# Side-chain swaps in a nanobody against a Mesorhizobium RNA-binding protein

The target was an RNA-binding protein from Mesorhizobium, or possibly a single domain of it.

Target sequence: MSLSRCRGVYWPADLNMLQRVFERLCTERRLAKKDRDQRDRLAMEVFQVFDDGTKDEAELLRAISKRRQA

The site was a largely helical surface with an adjoining loop, and the binder was a 118-residue nanobody.

Starting nanobody: EVQLVESGGGLVQPGGSLTLSCAASGFTFSAAFLAWYRQAPGKKRELVAGILVNGGTHYMDSVKGRFTISRDNAKNSVYLQMNSLRAEDTAVYYCAAFSLVLGGGPYWGQGTLVTVSS

Here is the predicted structure of the unmutated complex.
Amino acid sequence: MSLSRCRGVYWPADLNMLQRVFERLCTERRLAKKDRDQRDRLAMEVFQVFDDGTKDEAELLRAISKRRQA
Amino acid sequence: EVQLVESGGGLVQPGGSLTLSCAASGFTFSAAFLAWYRQAPGKKRELVAGILVNGGTHYMDSVKGRFTISRDNAKNSVYLQMNSLRAEDTAVYYCAAFSLVLGGGPYWGQGTLVTVSS
Repeated sequence: MSLSRCRGVYWPADLNMLQRVFERLCTERRLAKKDRDQRDRLAMEVFQVFDDGTKDEAELLRAISKRRQA
Repeated sequence: EVQLVESGGGLVQPGGSLTLSCAASGFTFSAAFLAWYRQAPGKKRELVAGILVNGGTHYMDSVKGRFTISRDNAKNSVYLQMNSLRAEDTAVYYCAAFSLVLGGGPYWGQGTLVTVSS
């Protein structure tokens, strides 16, 4: 009936976008598959920033690139 | 290899309760989104509940207040507590995981049947 009734935590379009953001950040930070801890931490950050309210792909990229200066 | 193994399904009366469990392996559980889906006969699989990496939860409207999703990262397990069960909750329930590190997905278990009947 309603789009709100079908709205879950992550819908297919959101998951695809989050996957693109994650992969691009891995490329920018030169994280290979062997860098498991760093990739896991990045994945957690991508979900966290999205869940905190940043839903746009470009904004996610900018926000997360800025946060990982440490 | 990714594995998700559901358990806890069964036959229950209307108004009754069940707890579903899903044991996961083959990926970093704490960095994954976990969810329960269900599929009733003749219907498409639908999202029932999801739990975020940070622990935040979301539910479909018809189960809100009756079902509770939770996760235990130490045991690599996700749970669905189902209370006040109704006949319309009858379905095969599937555990699902989405991991950005693995890519692809969601990854599925084989399902556990829940039947709510007098």

Residues are numbered sequentially along each chain, not by an antibody scheme. The target's helices presented hydrophobic Leu15, Leu18, Phe22, Ala43, Met44, Val46 and Phe47 alongside polar Gln19, Arg39, Asp40 and Asp51, while its loop ran from Cys6 to Tyr10. The nanobody met the site with its three binding loops, CDR1, CDR2 and CDR3.

All structures and binding changes here were computed, not measured, and reflect how a structure prediction model judged each interface. Each mutant was built from and compared with the best design so far, called the parent sequence.

Mutant 1. Swapping valine 101 to proline in CDR3 gave a design that ranked far higher. Valine had rested against the target's Phe22 and Arg39. Proline kept the Phe22 contact, reached Ala43 and made a backbone hydrogen bond to Arg39. Its ring restricts the backbone, so it may have held CDR3 in a shape suited to the helices. This became the parent sequence.

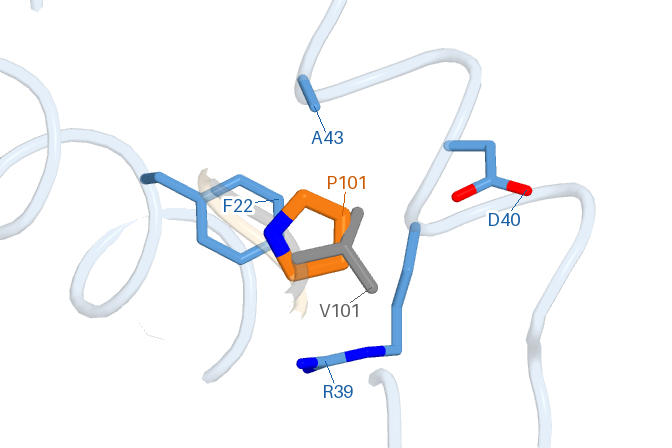
Valine 101 (gray) to proline (orange), with target residues Phe22, Arg39, Asp40 and Ala43 in blue. Dashes in these pictures mark polar contacts in a single prediction; the text goes by what most predictions agree on, which may be fewer bonds.

Mutant 2. Changing glycine 104 to isoleucine, also in CDR3, was expected to make a much weaker binder. Glycine's backbone had formed a hydrogen bond with the target's Gln19, whereas the mutant could not be placed reliably on the target. A side chain that branches right next to the backbone may have distorted the loop. Glycine stayed.

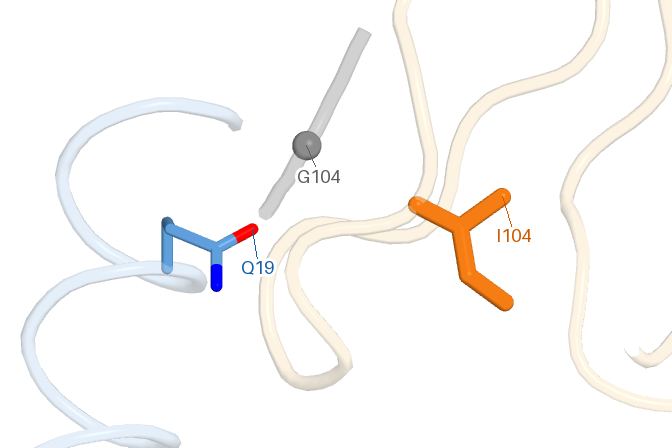
Glycine 104 to isoleucine near target Gln19, with the mutant laid onto the parent's pose.

Mutant 3. In CDR1, alanine 31 to histidine ranked far lower and was dropped. Alanine's methyl group had sat against the target's Met44, and with histidine no trustworthy complex emerged. A larger, more polar ring was plausibly a poor match for that close hydrophobic contact.

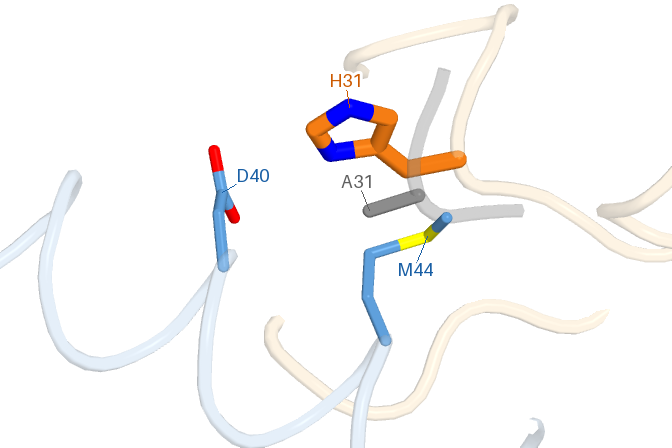
Alanine 31 to histidine, beside target Asp40 and Met44.

Mutant 4. The CDR3 swap of leucine 100 to tyrosine ranked far below the parent sequence. Leucine had nestled among the target's Leu18, Gln19, Phe22, Ala43, Val46 and Phe47, with its backbone hydrogen-bonded to Gln19. The mutant's placement was uncertain, but one possible cost was putting a hydroxyl group into a mostly oily pocket. Leucine was kept.

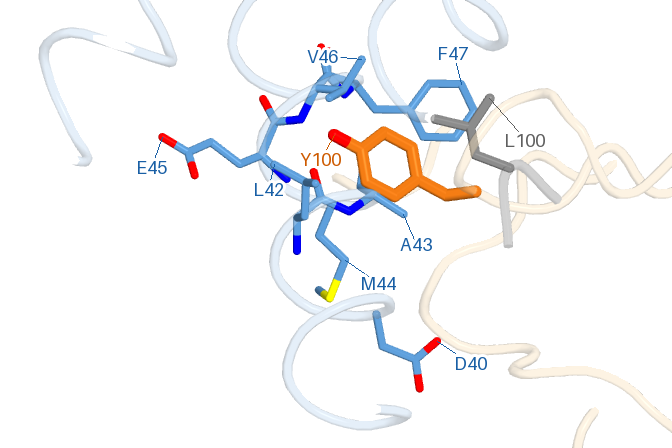
Leucine 100 to tyrosine, laid onto the parent's pose, with target residues including Ala43, Val46 and Phe47.

Mutant 5. A subtler swap, leucine 100 to isoleucine, also ranked far lower and was discarded. Leucine's contacts around the target's Phe22 and Phe47 gave way to an unreliable model. The two side chains are isomers and both are hydrophobic, which suggested that shape mattered too: isoleucine branches closer to the backbone.

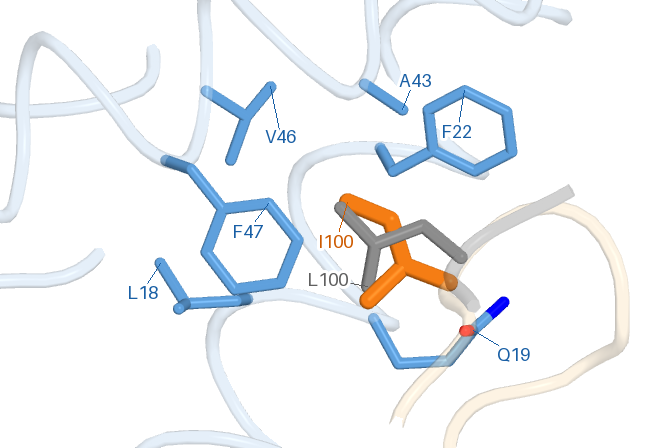
Leucine 100 to isoleucine, among target Leu18, Gln19, Phe22, Ala43, Val46 and Phe47.

Mutant 6. With proline 101 changed to glycine, the nanobody was expected to be a far weaker binder. Proline had touched the target's Phe22 and Ala43 and bonded through its backbone to Arg39, but the glycine version found no convincing position. Losing both a nonpolar surface and a backbone restraint could explain this. Proline remained.

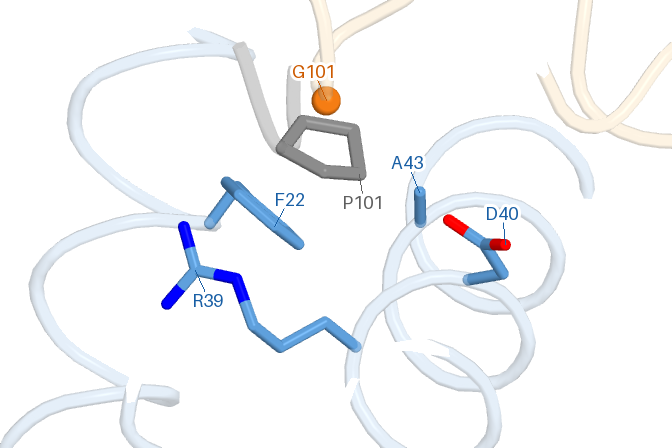
Proline 101 to glycine, with target Phe22, Arg39, Asp40 and Ala43.

Mutant 7. In CDR2, leucine 52 to lysine ranked higher. In the parent sequence, leucine had leaned on the target's Tyr10. Lysine lay against Val9, Tyr10 and Asp51 and formed a salt bridge with that aspartate. It seemed well suited to this boundary, with a hydrocarbon stem for the loop and a positive tip for the acid. Lys52 joined Pro101 in the parent sequence.

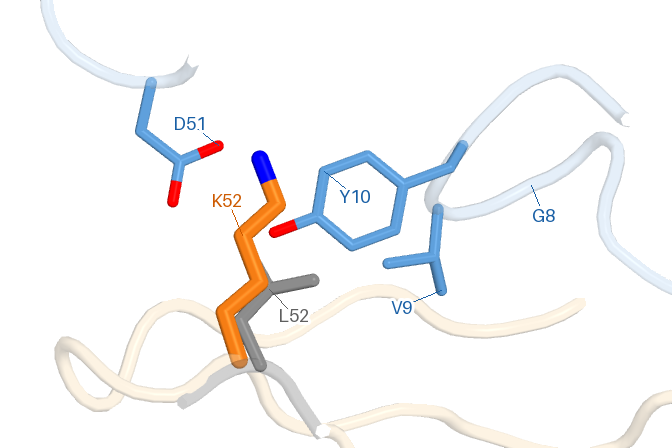
Leucine 52 to lysine, with target Gly8, Val9, Tyr10 and Asp51.

Mutant 8. Swapping leucine 100 to phenylalanine left the ranking about the same. The ring met the same target residues as leucine, and the backbone bond to Gln19 survived. Elsewhere, the binder's Phe33 lost contact with target Val9, and its His58 lost a hydrogen bond to the backbone of target Gly8. The pocket apparently had room for a ring, pointing to the hydroxyl as tyrosine's problem, although that mutant had a different parent. Leucine stayed.

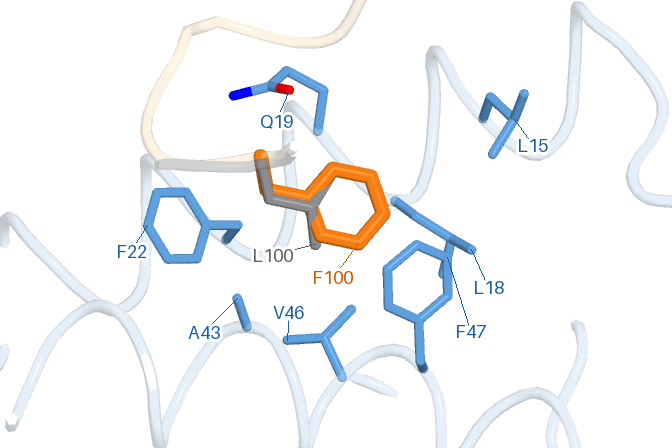
Leucine 100 to phenylalanine, with target residues including Leu18, Gln19, Phe22 and Phe47.

Mutant 9. Phenylalanine 33 to tyrosine, asparagine 54 to lysine and leucine 100 to asparagine together ranked far lower. Phe33 had contacted the target's Val9, Tyr10 and Phe47, Asn54 had only grazed Gln48 and Asp51, and Leu100 had filled the hydrophobic pocket. No dependable arrangement was predicted afterward. A polar amide in that pocket was a reasonable suspect, but the swaps could not be judged separately, and none was kept.

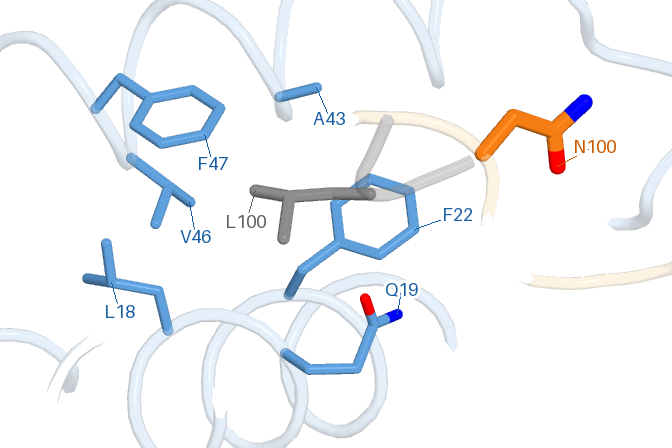
Leucine 100 to asparagine, laid onto the parent's pose, with target residues including Leu18, Phe22 and Phe47.

Mutant 10. Valine 53 to tyrosine in CDR2 ranked about level with the parent sequence. Like valine, tyrosine lay on the target's Met44 and Phe47, and it also reached Gln48 and hydrogen-bonded to it. Meanwhile, the bond from binder His58 to target Gly8 disappeared. Gain and loss may have cancelled out, and valine was retained.

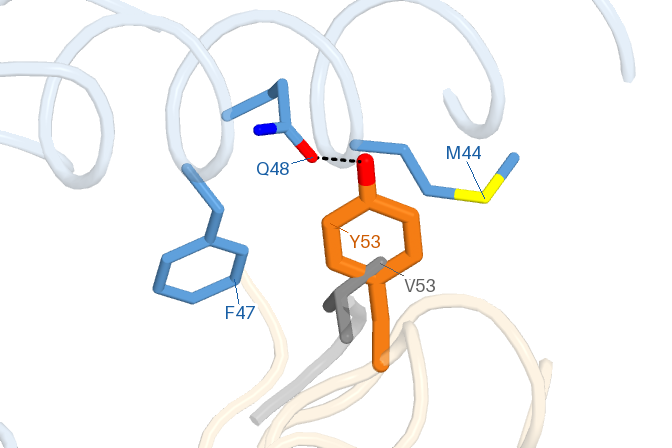
Valine 53 to tyrosine, with target Met44, Phe47 and Gln48.

Mutant 11. Next door, asparagine 54 to serine made little difference to the ranking. Both small polar residues merely brushed the target's Gln48 and Asp51, so probably little was at stake. Binder His58 again lost its bond to target Gly8, and the parent sequence was left as it was.

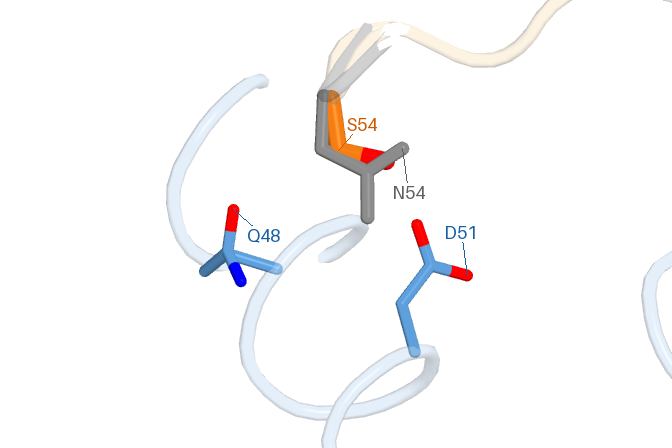
Asparagine 54 to serine, near target Gln48 and Asp51.

Mutant 12. A much weaker binder was expected from changing leucine 100 to serine. Where leucine had reached in among the target's Leu18, Phe22, Val46 and Phe47, the mutant gave no credible interface. Short, polar serine would probably have left that pocket largely empty. The swap was set aside.

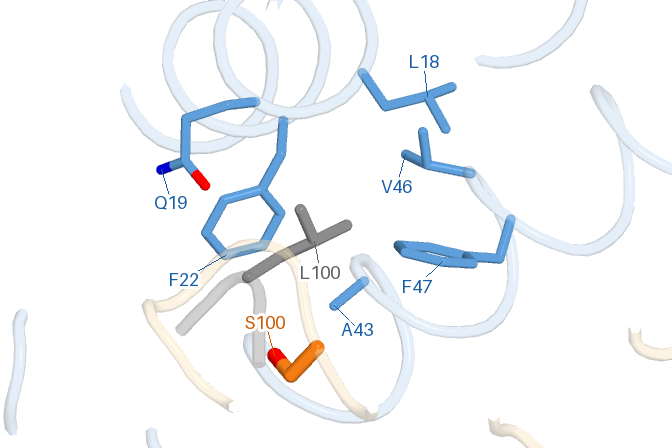
Leucine 100 to serine, among target Leu18, Gln19, Phe22, Ala43, Val46 and Phe47.

Mutant 13. Combining asparagine 54 to serine, histidine 58 to aspartate and tyrosine 59 to valine, all in CDR2, was expected to give a stronger binder. Ser54 now hydrogen-bonded to the target's Asp51, which asparagine had only skimmed. His58 had rested on target Gly8 and Val9 and bonded to the Gly8 backbone, whereas Asp58 lay along Cys6, Arg7 and Gly8 and bonded to the Arg7 backbone. Val59 lightly touched Cys6, where tyrosine had made no consistent contact. Since Ser54 alone had been neutral, the gain presumably needed one or both of the other swaps, perhaps through a better fit to the target's loop. All three entered the parent sequence.

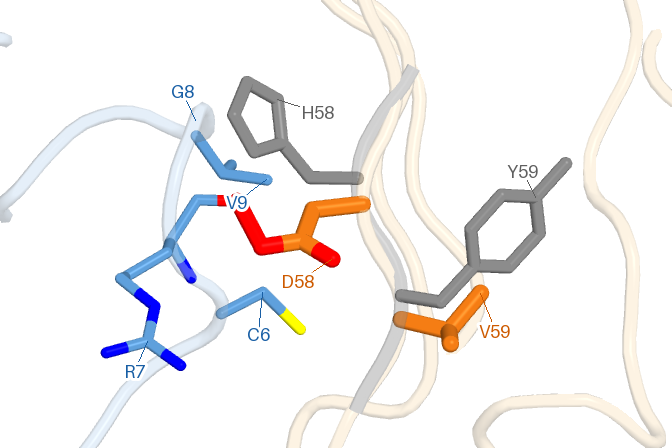
Histidine 58 to aspartate and tyrosine 59 to valine, with target Cys6, Arg7, Gly8 and Val9.

Mutant 14. Returning lysine 52 to leucine ranked lower. Leucine still made contact with the target's Gly8, Val9 and Tyr10, but it could supply neither lysine's salt bridge to Asp51 nor its hydrogen bond to the Gly8 backbone. This supported the idea that the charged tip mattered, and lysine stayed.

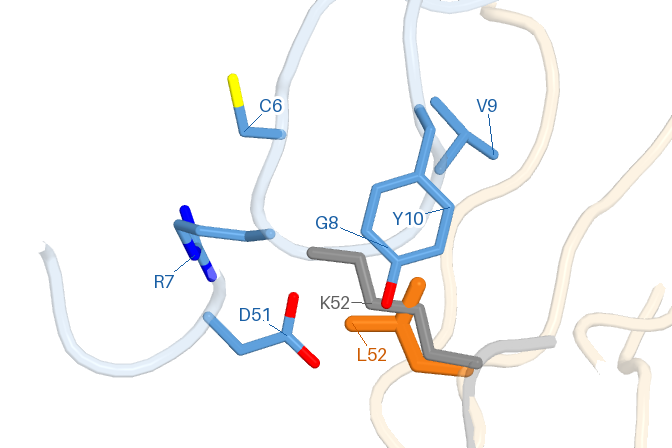
Lysine 52 to leucine, with the target's Cys6 to Tyr10 loop and Asp51.

Mutant 15. A design carrying alanine 31 to leucine, glycine 50 to arginine and proline 101 to arginine ranked far lower. Leu31 added target Asp40 to the existing Met44 contact, and position 50 traded a faint contact with Val9 for faint ones with Pro12 and Asp14. Arg101 gave up proline's hold on Phe22 and Ala43, lying against Arg39 and forming a salt bridge with Asp40, but also approaching the target's positive Arg36. The nanobody shifted, separating its Thr28 from target Asp40 and its Phe33 and Lys52 from target Tyr10. The new salt bridge apparently could not make up for this, though no single swap could be blamed. All were dropped.

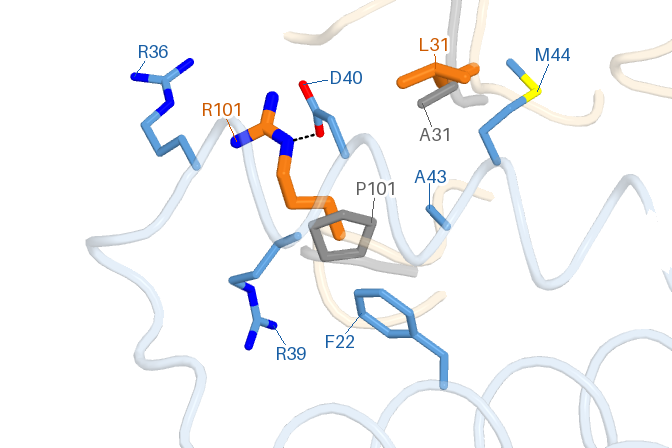
Proline 101 to arginine and alanine 31 to leucine, with target residues including Phe22, Arg36, Asp40 and Met44.

Mutant 16. The ranking hardly moved on swapping phenylalanine 98 to valine in CDR3. Both side chains touched the target's Leu15, suggesting that a smaller hydrophobic group was enough. Binder Pro101 gained packing against target Arg39, while binder Gly104 lost its bond to Gln19. The parent sequence kept phenylalanine.

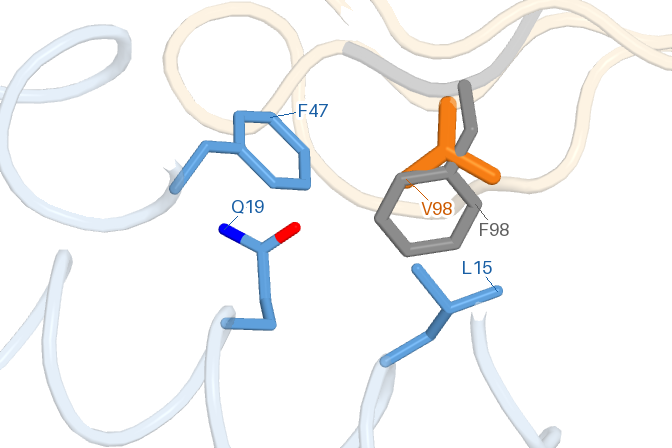
Phenylalanine 98 to valine, with target Leu15, Gln19 and Phe47.

Mutant 17. Glycine 104 to arginine ranked on a par with the parent sequence and was not adopted. The backbone hydrogen bond to the target's Gln19 gave way to a glancing contact, so neither that bond nor glycine appeared essential. Flexible arginine may have been easier to accommodate than branched isoleucine, although the parent sequence had changed between those mutants.

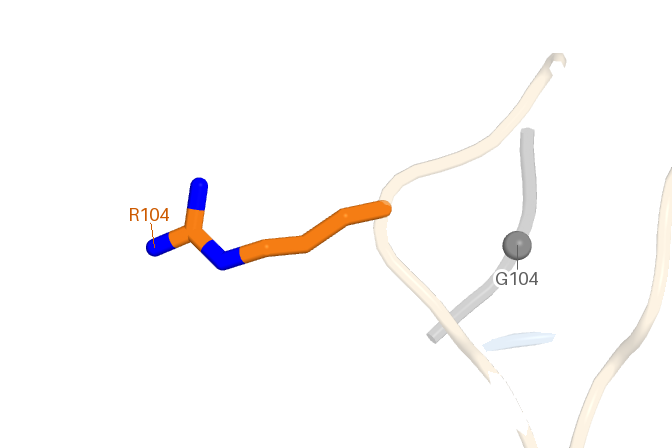
Glycine 104 to arginine, with the parent laid onto the mutant's pose and no target residue near enough to draw.

Mutant 18. Together, phenylalanine 33 to isoleucine, aspartate 58 to tyrosine and proline 101 to asparagine were expected to yield a far weaker binder. Ile33 kept the target's Tyr10 but exchanged Val9 and Leu15 for Phe47. Tyr58 touched Val9 in place of Cys6, Arg7 and Gly8, losing the bond to the Arg7 backbone. Asn101 retained Phe22, lost Ala43 and hydrogen-bonded to Arg39 and Asp40, while binder Ala31 also met Asp40. A looser grip on the target's loop or a floppier CDR3 might have outweighed the new bonds, but the effects were entangled. None went forward.

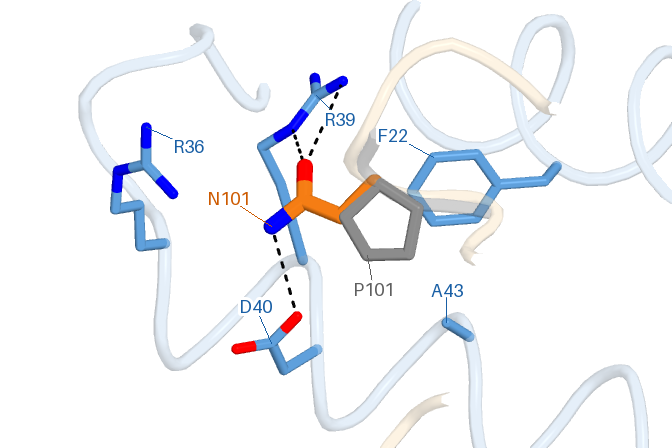
Proline 101 to asparagine, with target Phe22, Arg36, Arg39, Asp40 and Ala43.

Mutant 19. The combination of serine 30 to proline, serine 99 to glycine and glycine 104 to alanine ranked far lower and was not kept. Ser30 had just reached the target's Met44, Ser99 had brushed Gln19, and Gly104 had bonded to Gln19 through its backbone. The mutant could not be positioned with confidence, and those modest contacts did not explain so large a drop. Each swap alters backbone freedom, so loop shape may have been involved.

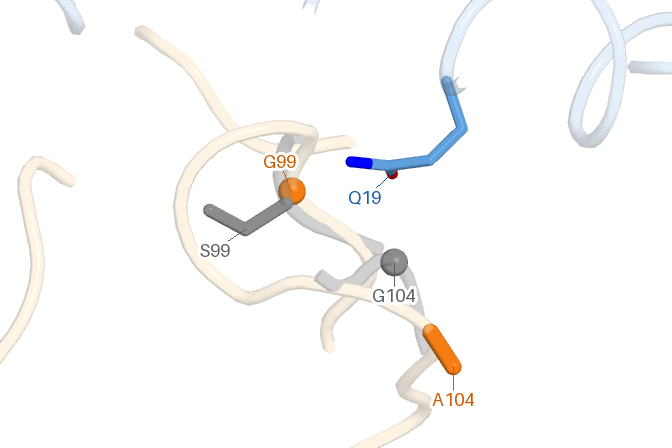
Glycine 104 to alanine and serine 99 to glycine, near target Gln19.

The best design overall was mutant 13, which differed from the start in carrying Lys52, Ser54, Asp58, Val59 and Pro101. It ranked far higher than the starting nanobody, and its interface was predicted with confidence, although the binder's framework Lys64 sat near the like-charged Arg7 of the target.

Final nanobody: EVQLVESGGGLVQPGGSLTLSCAASGFTFSAAFLAWYRQAPGKKRELVAGIKVSGGTDVMDSVKGRFTISRDNAKNSVYLQMNSLRAEDTAVYYCAAFSLPLGGGPYWGQGTLVTVSS

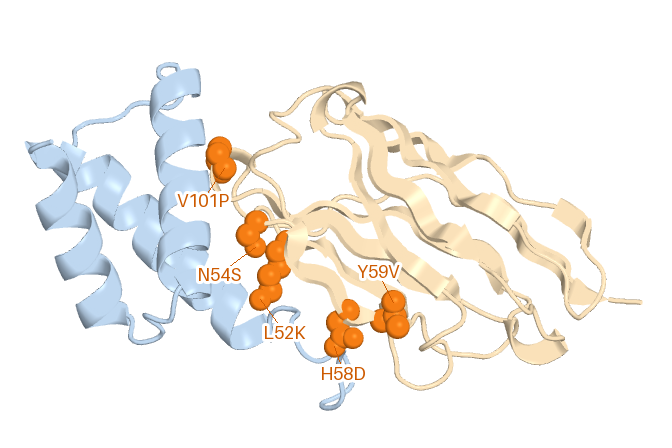
The whole final complex, with the target in pale blue, the binder in pale orange and side chains that differ from the start as orange spheres.

Against this target, the predictions favored a hydrophobic anchor at binder position 100, either leucine or phenylalanine, in the pocket around the target's Phe22 and Phe47, with proline beside it at 101. In CDR2 they favored lysine at 52, spanning the target's loop and Asp51, and Ser54, Asp58 and Val59 as a set. Supporting contacts came from binder Thr28 on target Asp40, Ala31 on Met44, and Phe33 on Val9, Tyr10 and Leu15. There was latitude for tyrosine at binder position 53, valine at 98 and arginine at 104.

The predictions argued against tyrosine, serine or isoleucine at 100, glycine at 101, histidine at 31, isoleucine at 104 and a return to leucine at 52. Designs that replaced Pro101 along with other residues ranked poorly even when they gained a salt bridge or hydrogen bonds, so the favored approach was to preserve the CDR3 anchor and add polar contacts through CDR2.